Designing a minibinder against a DUF6795 protein

The surface this binder covers is part loop and part sheet. One target loop presents greasy side chains and open backbone groups, and the strands beside it mix charged and nonpolar residues. The target is a DUF6795 domain-containing protein from Teredinibacter turnerae, or possibly one domain of it, and the binder has 68 residues.

Target sequence: MLFIKNPPPTSYVISSPLSGLLQKDGKPLPKTKIIRRLRWNSNEDGIEQEFYSDENGYFDLPAHEETLEIPALVQFVAKTDLYAIIDGERDQFWFSSKMDKDMDSEFESTPLGVVCDLESEEFGVNINGGLCLTKCVWENMPKEDDPNVP

Starting binder sequence: MLSAREAYERGGEALLERLAALSKGNGPFDPEEVLEQYYYNFDHFPDDRFPNMPPPEYSDEQLEAFLQ

Backbone model:
């Protein structure tokens, strides 16, 4: 009998919850469409989800989880892109990747006080083997070491 | 300096040698299945933000669990 090493189906957090304030040049962006694009091992074309900031510019992105059978020698990777739709065009303000299936692993800890300004310069940091390139800042954000390094 | 593909080829050969040594007490393995999973990492994660990832490094514990 051949040994086929398929792990049992397991829950993977593709994208952890993220809530914050969306701004442009210091001014909140109310009722603004946000596109979340998710990609992972068994779905590299990805999916897109639509969300909106509220009347005060706050957004609240829920977790997205999948039950996956990732073979034991395959490295799990999930990628999240966030775009604000401004005048019909996509303005990317977030990219993250995570290699760990657990919630919040694309951050060091649950982000607090998140503010994303579309006019900010993109900032990069490596977290848990993944990369975060973002126009957002948050209270417990890791300090910048080496932007744009994969 | 090795290309990403050359690094993966050397890593795959080394991985098979490690598994052969470990399998004596942990059960048989299929080399084709091993290399399919291993090379999936190279073939399915190129990205302009994430150029070719280096070959994965596996602990003995991970490989022993795979052989179980």
């Amino acid at each position: 009998m051949l040994f086929i090493k398929n792990p049992p189906p397991t829950s993977y957090v593709i994208s952890s919850p993220l809530s914050g304030l969306l701004q442009k040049d210091g001014k909140p962006l109310p009722k603004t469409k946000i596109i979340r694009r998710l990609r992972w091992n068994s779905n590299e074309d990805g999916i897109e989800q639509e969300f909106y900031s509220d009347e005060n510019g706050y957004f609240d992105l829920p977790a997205h989880e999948e039950t996956l059978e990732i073979p034991a020698l395959v490295q799990f990777v999930a990628k999240t892109d966030l775009y604000a739709i401004i005048d019909g065009e996509r303005d990317q303000f977030w990219f993250s990747s995570k290699m760990d299936k657990d919630m919040d692993s694309e951050f060091e800890s649950t982000p607090l006080g998140v503010v994303c300004d579309l006019e900010s310069e993109e900032f990069g940091v490596n977290i848990n083997g993944g990369l975060c390139l973002t126009k957002c800042v948050w209270e417990n954000m890791p300090k910048e070491d080496d932007p744009n390094v994969p | 300096m090795l290309s990403a593909r050359e690094a993966y080829e050397r890593g795959g050969e080394a991985l098979l040698e490690r598994l052969a040594a470990l399998s004596k007490g942990n059960g048989p393995f299929d080399p084709e299945e091993v290399l399919e999973q291993y090379y999936y990492n190279f073939d399915h994660f190129p990205d302009d933000r994430f150029p070719n990832m280096p070959p994965p490094e596996y602990s003995d514990e991970q490989l022993e669990a795979f052989l179980q």

Every structure here is computed, and every change in binding reflects how a prediction rates the mutant's interface, with nothing measured. Each mutant is built on the best design so far, the incumbent, and compared with it.

What happens when the binder takes E33S and Q37E in its second helix, together with Q68Y at its tail? The mutant comes out behind in the prediction. Binder Q37 had rested against target P71, L73 and V74 and hydrogen-bonded to the backbone of A72 and L73, while E33 and Q68 only grazed the target's N-terminal region. Glutamate cannot donate hydrogen bonds as glutamine does, which may matter, but the mutant has no reliable placement and the three replacements cannot be separated.

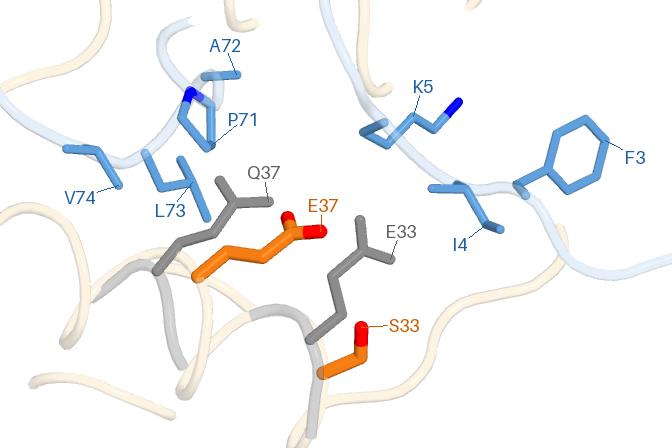
Q37E and E33S laid onto the earlier pose near target F3 to K5 and P71 to V74, with old side chains gray, new ones orange and target residues blue. These views use one predicted model apiece and draw its polar contacts as dashes; the text goes by what most predictions agree on, which may be fewer bonds.

What about Q68G alone, at the binder's C-terminus? It is predicted to diminish binding greatly. The glutamine merely brushed target K5, yet with glycine the model cannot settle on a complex. So faint a contact does not explain the loss.

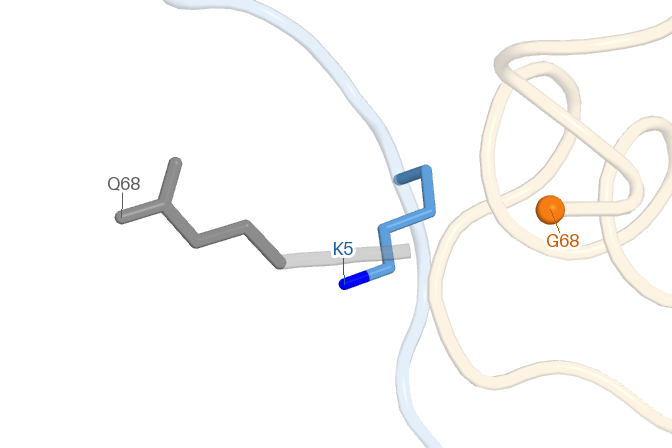
Q68G laid onto the earlier pose, with target K5.

How does P28V, in a binder loop, fare? The score is essentially unmoved. Proline had no consistent contact with the target, and valine just reaches target F3, apparently too lightly to count. The starting design remains the incumbent.

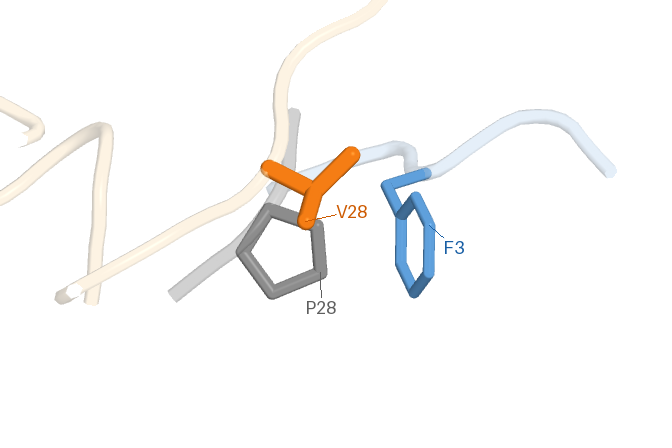
P28V with target F3.

And H44K, in the second helix? Predicted binding stays about level. The binder's histidine lay against target E44, and lysine forms a salt bridge with that same glutamate. The charges match, but a flexible lysine may gain little over the ring it displaces once both partners have shed water. Histidine stays.

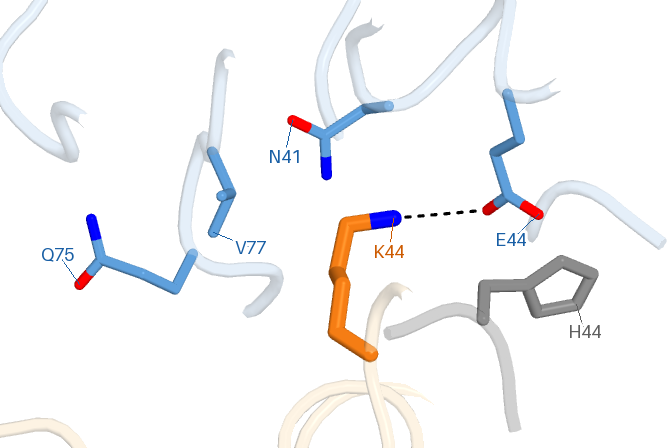
H44K with target N41, E44, Q75 and V77.

Now suppose Q37N, F50V and F66W arrive together, in the second helix, the following loop and the third helix? The modelled interaction gets weaker, and its geometry becomes uncertain. Asparagine shortens the side chain that reached the backbone of target A72 and L73, valine shrinks the one against target L131, and tryptophan enlarges the one against A72 and L73. Any of these could spoil the fit.

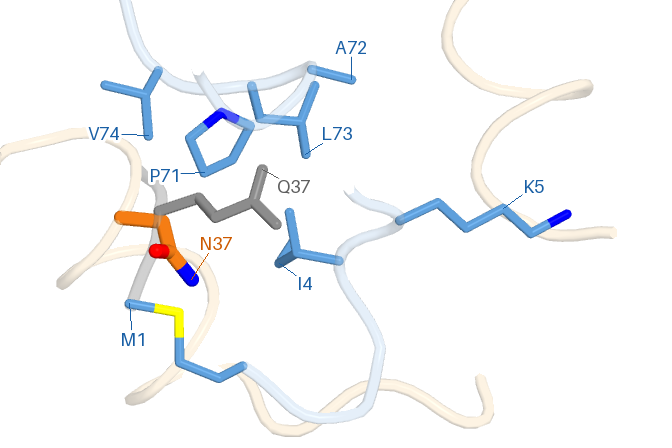
Q37N with target I4, K5 and P71 to V74.

What does Y40D do in the second helix? It roughly ties with the incumbent. The tyrosine leaned on target V74, which aspartate scarcely reaches, while binder H44 picks up a contact with target N41. Either the ring contributes little in this design or the new contact compensates. The replacement is not kept.

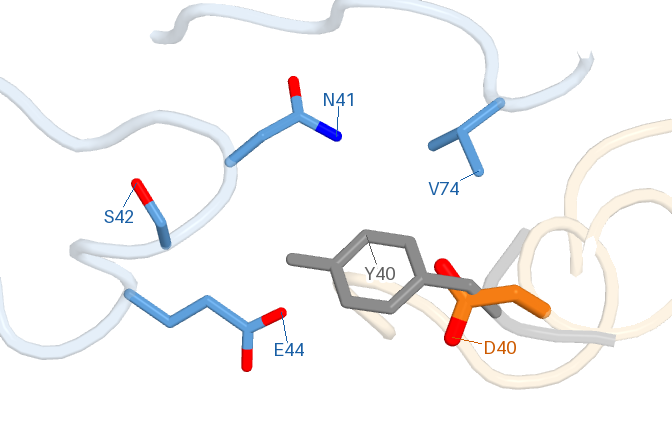
Y40D with target N41, S42, E44 and V74.

What of Y38E, in the same helix? This mutant is far inferior by the score, with no dependable docking. Binder Y38 only skimmed target L73, so direct contact accounts for little. Perhaps the ring supports the binder's own fold, or a charge is unwelcome so near that leucine.

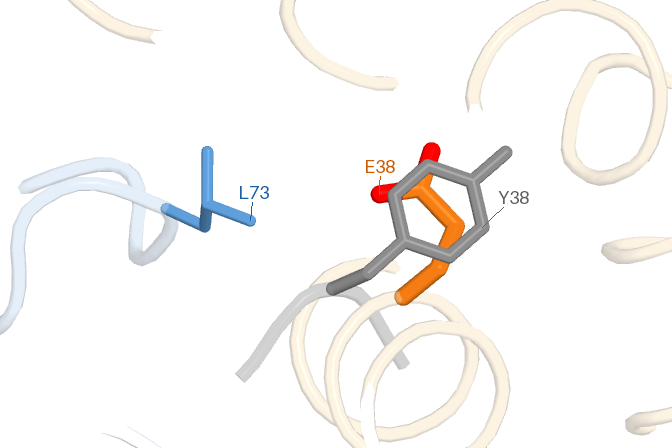
Y38E with target L73.

Back at the tail, how does Q68H compare? The prediction hardly distinguishes it from the incumbent. Histidine brushes target K5 just as glutamine did. Set beside Q68G, this suggests that the position benefits from having a side chain, though it need not be glutamine. Q68 is retained.

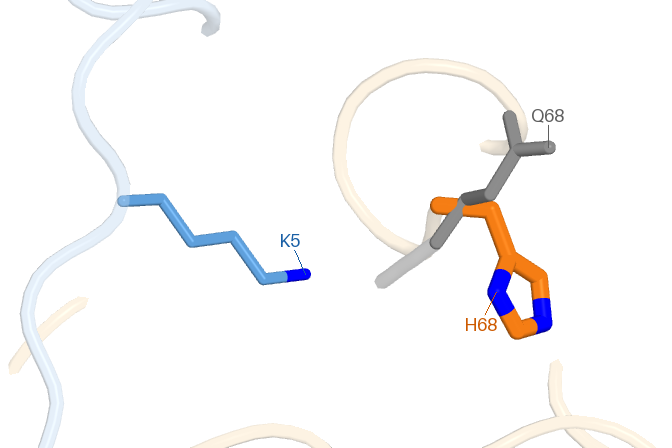
Q68H with target K5.

What follows from Y58E, in the loop before the third helix? The modelled interaction gets much weaker. Binder Y58 both lay against target L73 and hydrogen-bonded to its backbone, and the glutamate mutant finds no convincing position. Tyrosine offers a nonpolar face and a hydroxyl in one side chain, and a carboxylate probably substitutes for neither.

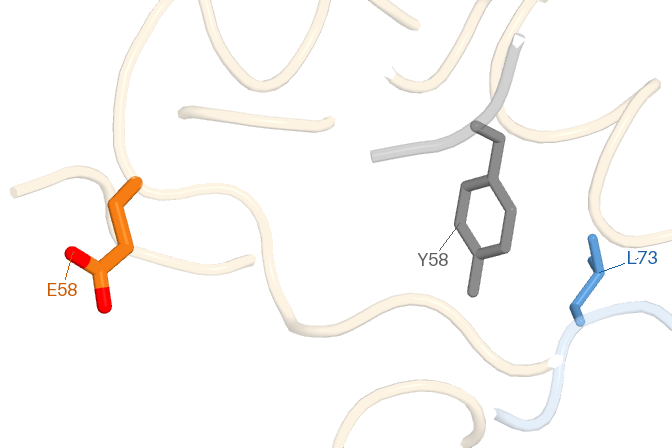
Y58E laid onto the earlier pose, with target L73.

Consider L67D, in the third helix: where does it land? Far behind in the prediction, and without a trustworthy complex. The leucine had no lasting contact with the target, so the interface offers no direct explanation. Aspartate is charged and a poor helix former, and it might unsettle the helix that holds binder F66 against target L73.

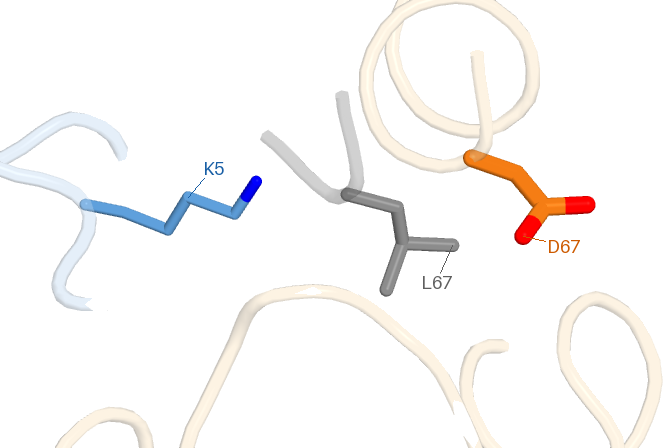
L67D laid onto the earlier pose, with target K5.

How about E33I in the second helix? Predicted binding falls sharply. The glutamate made only glancing contact with target F3, I4 and K5, and the isoleucine mutant cannot be placed with confidence. An acid may be useful near that lysine, but the contacts are too slight to establish a cause.

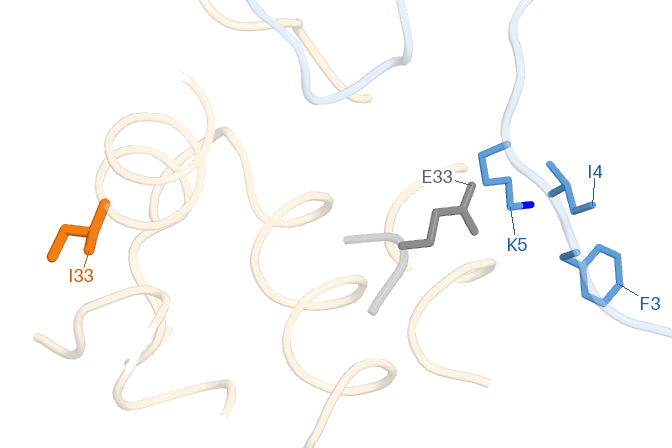
E33I laid onto the earlier pose, with target F3, I4 and K5.

What if the only replacement is Q37R? The score is much the same. Arginine keeps the hydrogen bond to the backbone of target A72 and the contact with V74, while giving up glutamine's hold on P71 and L73. A long hydrogen-bond donor seems sufficient here, which fits the setbacks with glutamate and the shorter asparagine, although neither was tried alone. The incumbent is still the starting design.

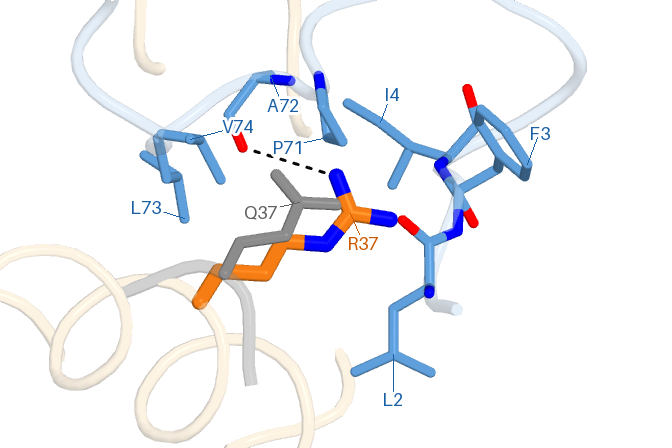
Q37R with target L2 to I4 and P71 to V74.

How do Y38M and N41R in the second helix work alongside Y58W in the loop? Together they are predicted to diminish binding severely, leaving no credible arrangement. All three original residues met target L73: Y38 lightly, N41 and Y58 through hydrogen bonds to its backbone. Binder N41 also engaged target V74 and Q75. Arginine and tryptophan may crowd this loop, but no single replacement can be blamed.

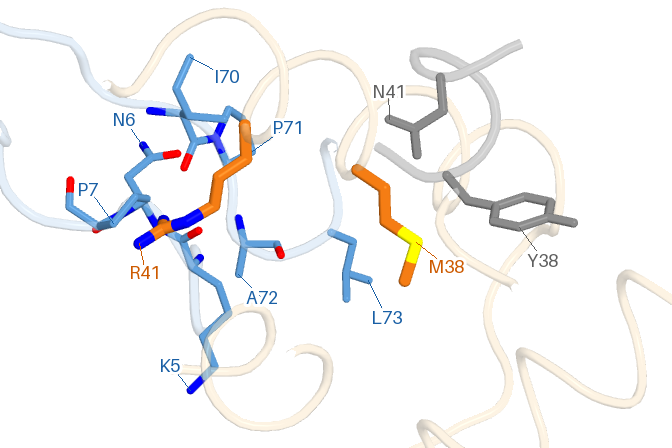
N41R and Y38M laid onto the earlier pose, with target K5 to P7 and I70 to L73.

And V34A in the second helix, P46V in the next loop and L67M in the third helix? This mutant comes out ahead in the prediction. Alanine retreats from target L73, which binder L15 in the first helix now contacts. Valine grazes target K79 as proline did, methionine just reaches target K5, and binder D47 loses its salt bridge to K79. The binder may seat better around L73, but credit belongs only to the set. All three replacements enter the new incumbent.

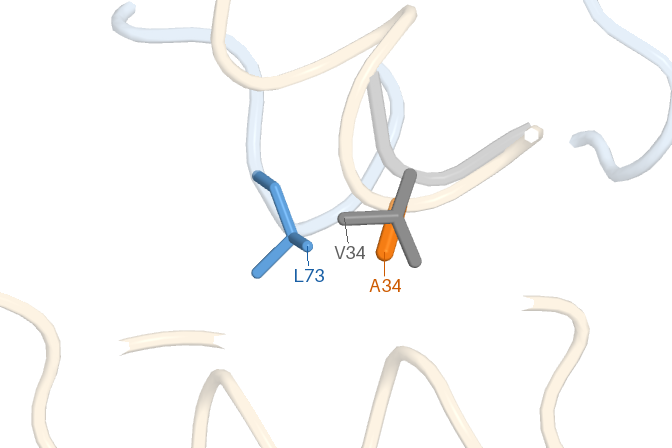
V34A with target L73.

What does N41A do to this incumbent's second helix? It is predicted to boost binding. The asparagine hydrogen-bonded to the backbone of target L73 and Q75 and touched V74, whereas alanine simply rests against Q75. The pose shifts: binder F45 gains a backbone hydrogen bond to target K79, D47 recovers its salt bridge to K79, and F50 reaches target S97, while E33 leaves target I4. The smaller side chain plausibly lets the binder settle onto the strands. A41 is carried forward.

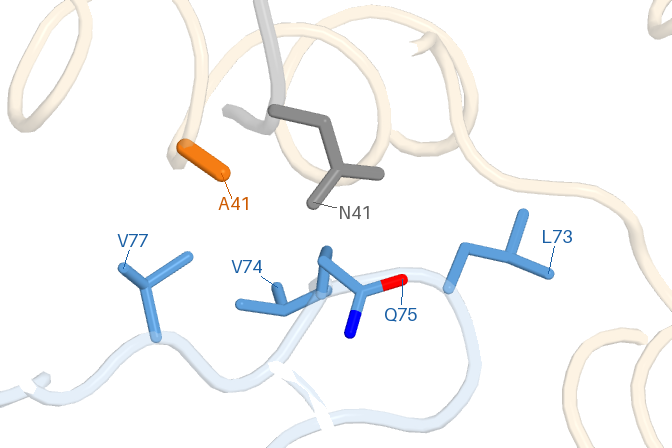
N41A with target L73, V74, Q75 and V77.

Then what about F50D, in the loop after that helix? The modelled interaction gets stronger. The phenylalanine lay among target K79, S97, M99, G130 and L131. Aspartate forms a salt bridge with K79, hydrogen-bonds to S97, and sits against F95 and L131. The ring covered a partly polar patch, and a carboxylate probably suits its lysine and serine better. D50 joins the incumbent.

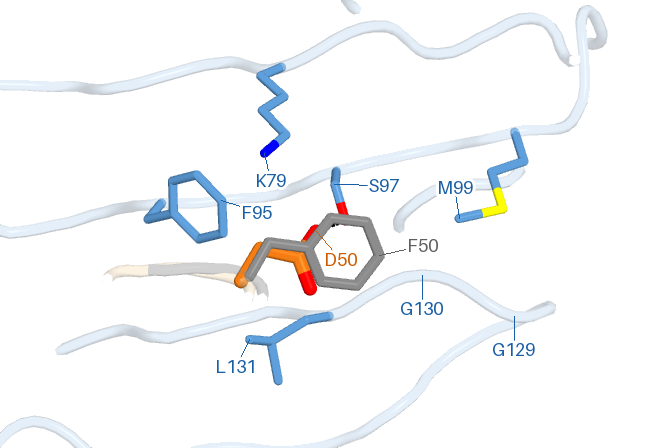
F50D with target K79, F95, S97, M99 and L131.

How does F66N, in the third helix, turn out? It is far inferior by the score. The phenylalanine pressed against target L73, and with asparagine no well-defined complex emerges. This ring's partner is a nonpolar leucine, which a small amide would presumably cover poorly. F66 stays.

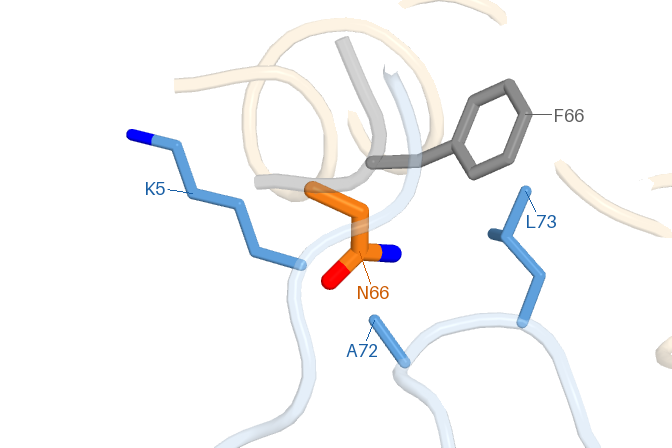
F66N with target K5, A72 and L73.

What happens with A41N, which returns the original residue to the second helix? The mutant falls far behind in the prediction. Where alanine touched only target Q75, asparagine again contacts V74 and bonds to the backbone of L73 and Q75. Binder E33 and Q37 gain hydrogen bonds to the backbone of target I4 and A72, respectively, but binder Y40 loses target N41 and binder P56 loses Q75. Asparagine may hold the binder in a less favorable seating despite those added bonds. Alanine is kept, having now prevailed in both directions.

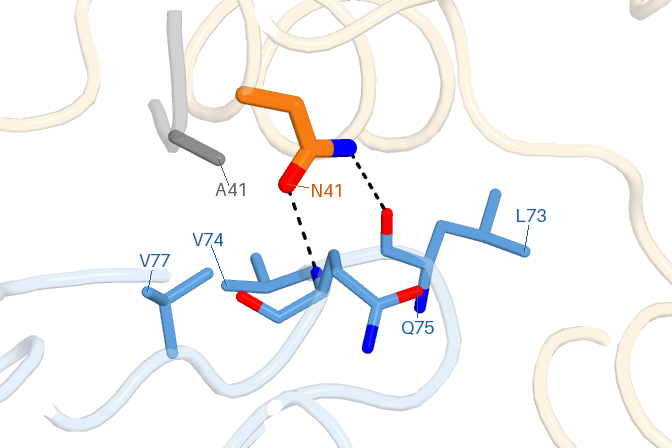
A41N with target L73, V74, Q75 and V77.

The best design overall carries V34A, N41A, P46V, F50D and L67M. It is far superior to the start by the score, and its predicted interface is confident.

Final binder sequence: MLSAREAYERGGEALLERLAALSKGNGPFDPEEALEQYYYAFDHFVDDRDPNMPPPEYSDEQLEAFMQ

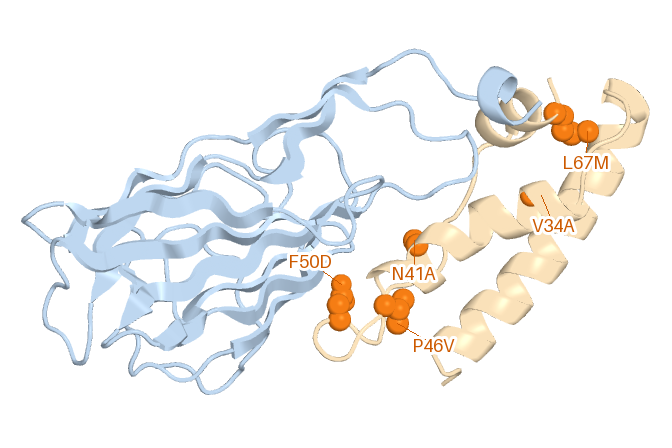
The final complex, with the target pale blue, the binder pale orange and side chains that differ from the start as orange spheres.

What, then, does this target want? Around its L73, the predictions favor nonpolar cover from binder L15, Y58 and F66, with Y58 and a long donor at binder position 37, glutamine or arginine, bonding to the loop's backbone. At binder position 41 they favor little alanine over asparagine, despite the hydrogen bonds given up.

On the strands they favor matched charges: binder D47 with target R39 and K79, D50 with K79 and S97, and R49 with nearby target E122. Binder F45 and M53 supply nonpolar contact around target V77, though they, D47 and R49 were never varied. Binder positions 28, 40 and 44 tolerate the replacements tried.

The predictions argue against acids at binder positions 38, 58 and 67, asparagine at 66, isoleucine at 33 and glycine at 68. Several of those positions hardly meet the target, so a sparse contact is no assurance that a residue is free to change.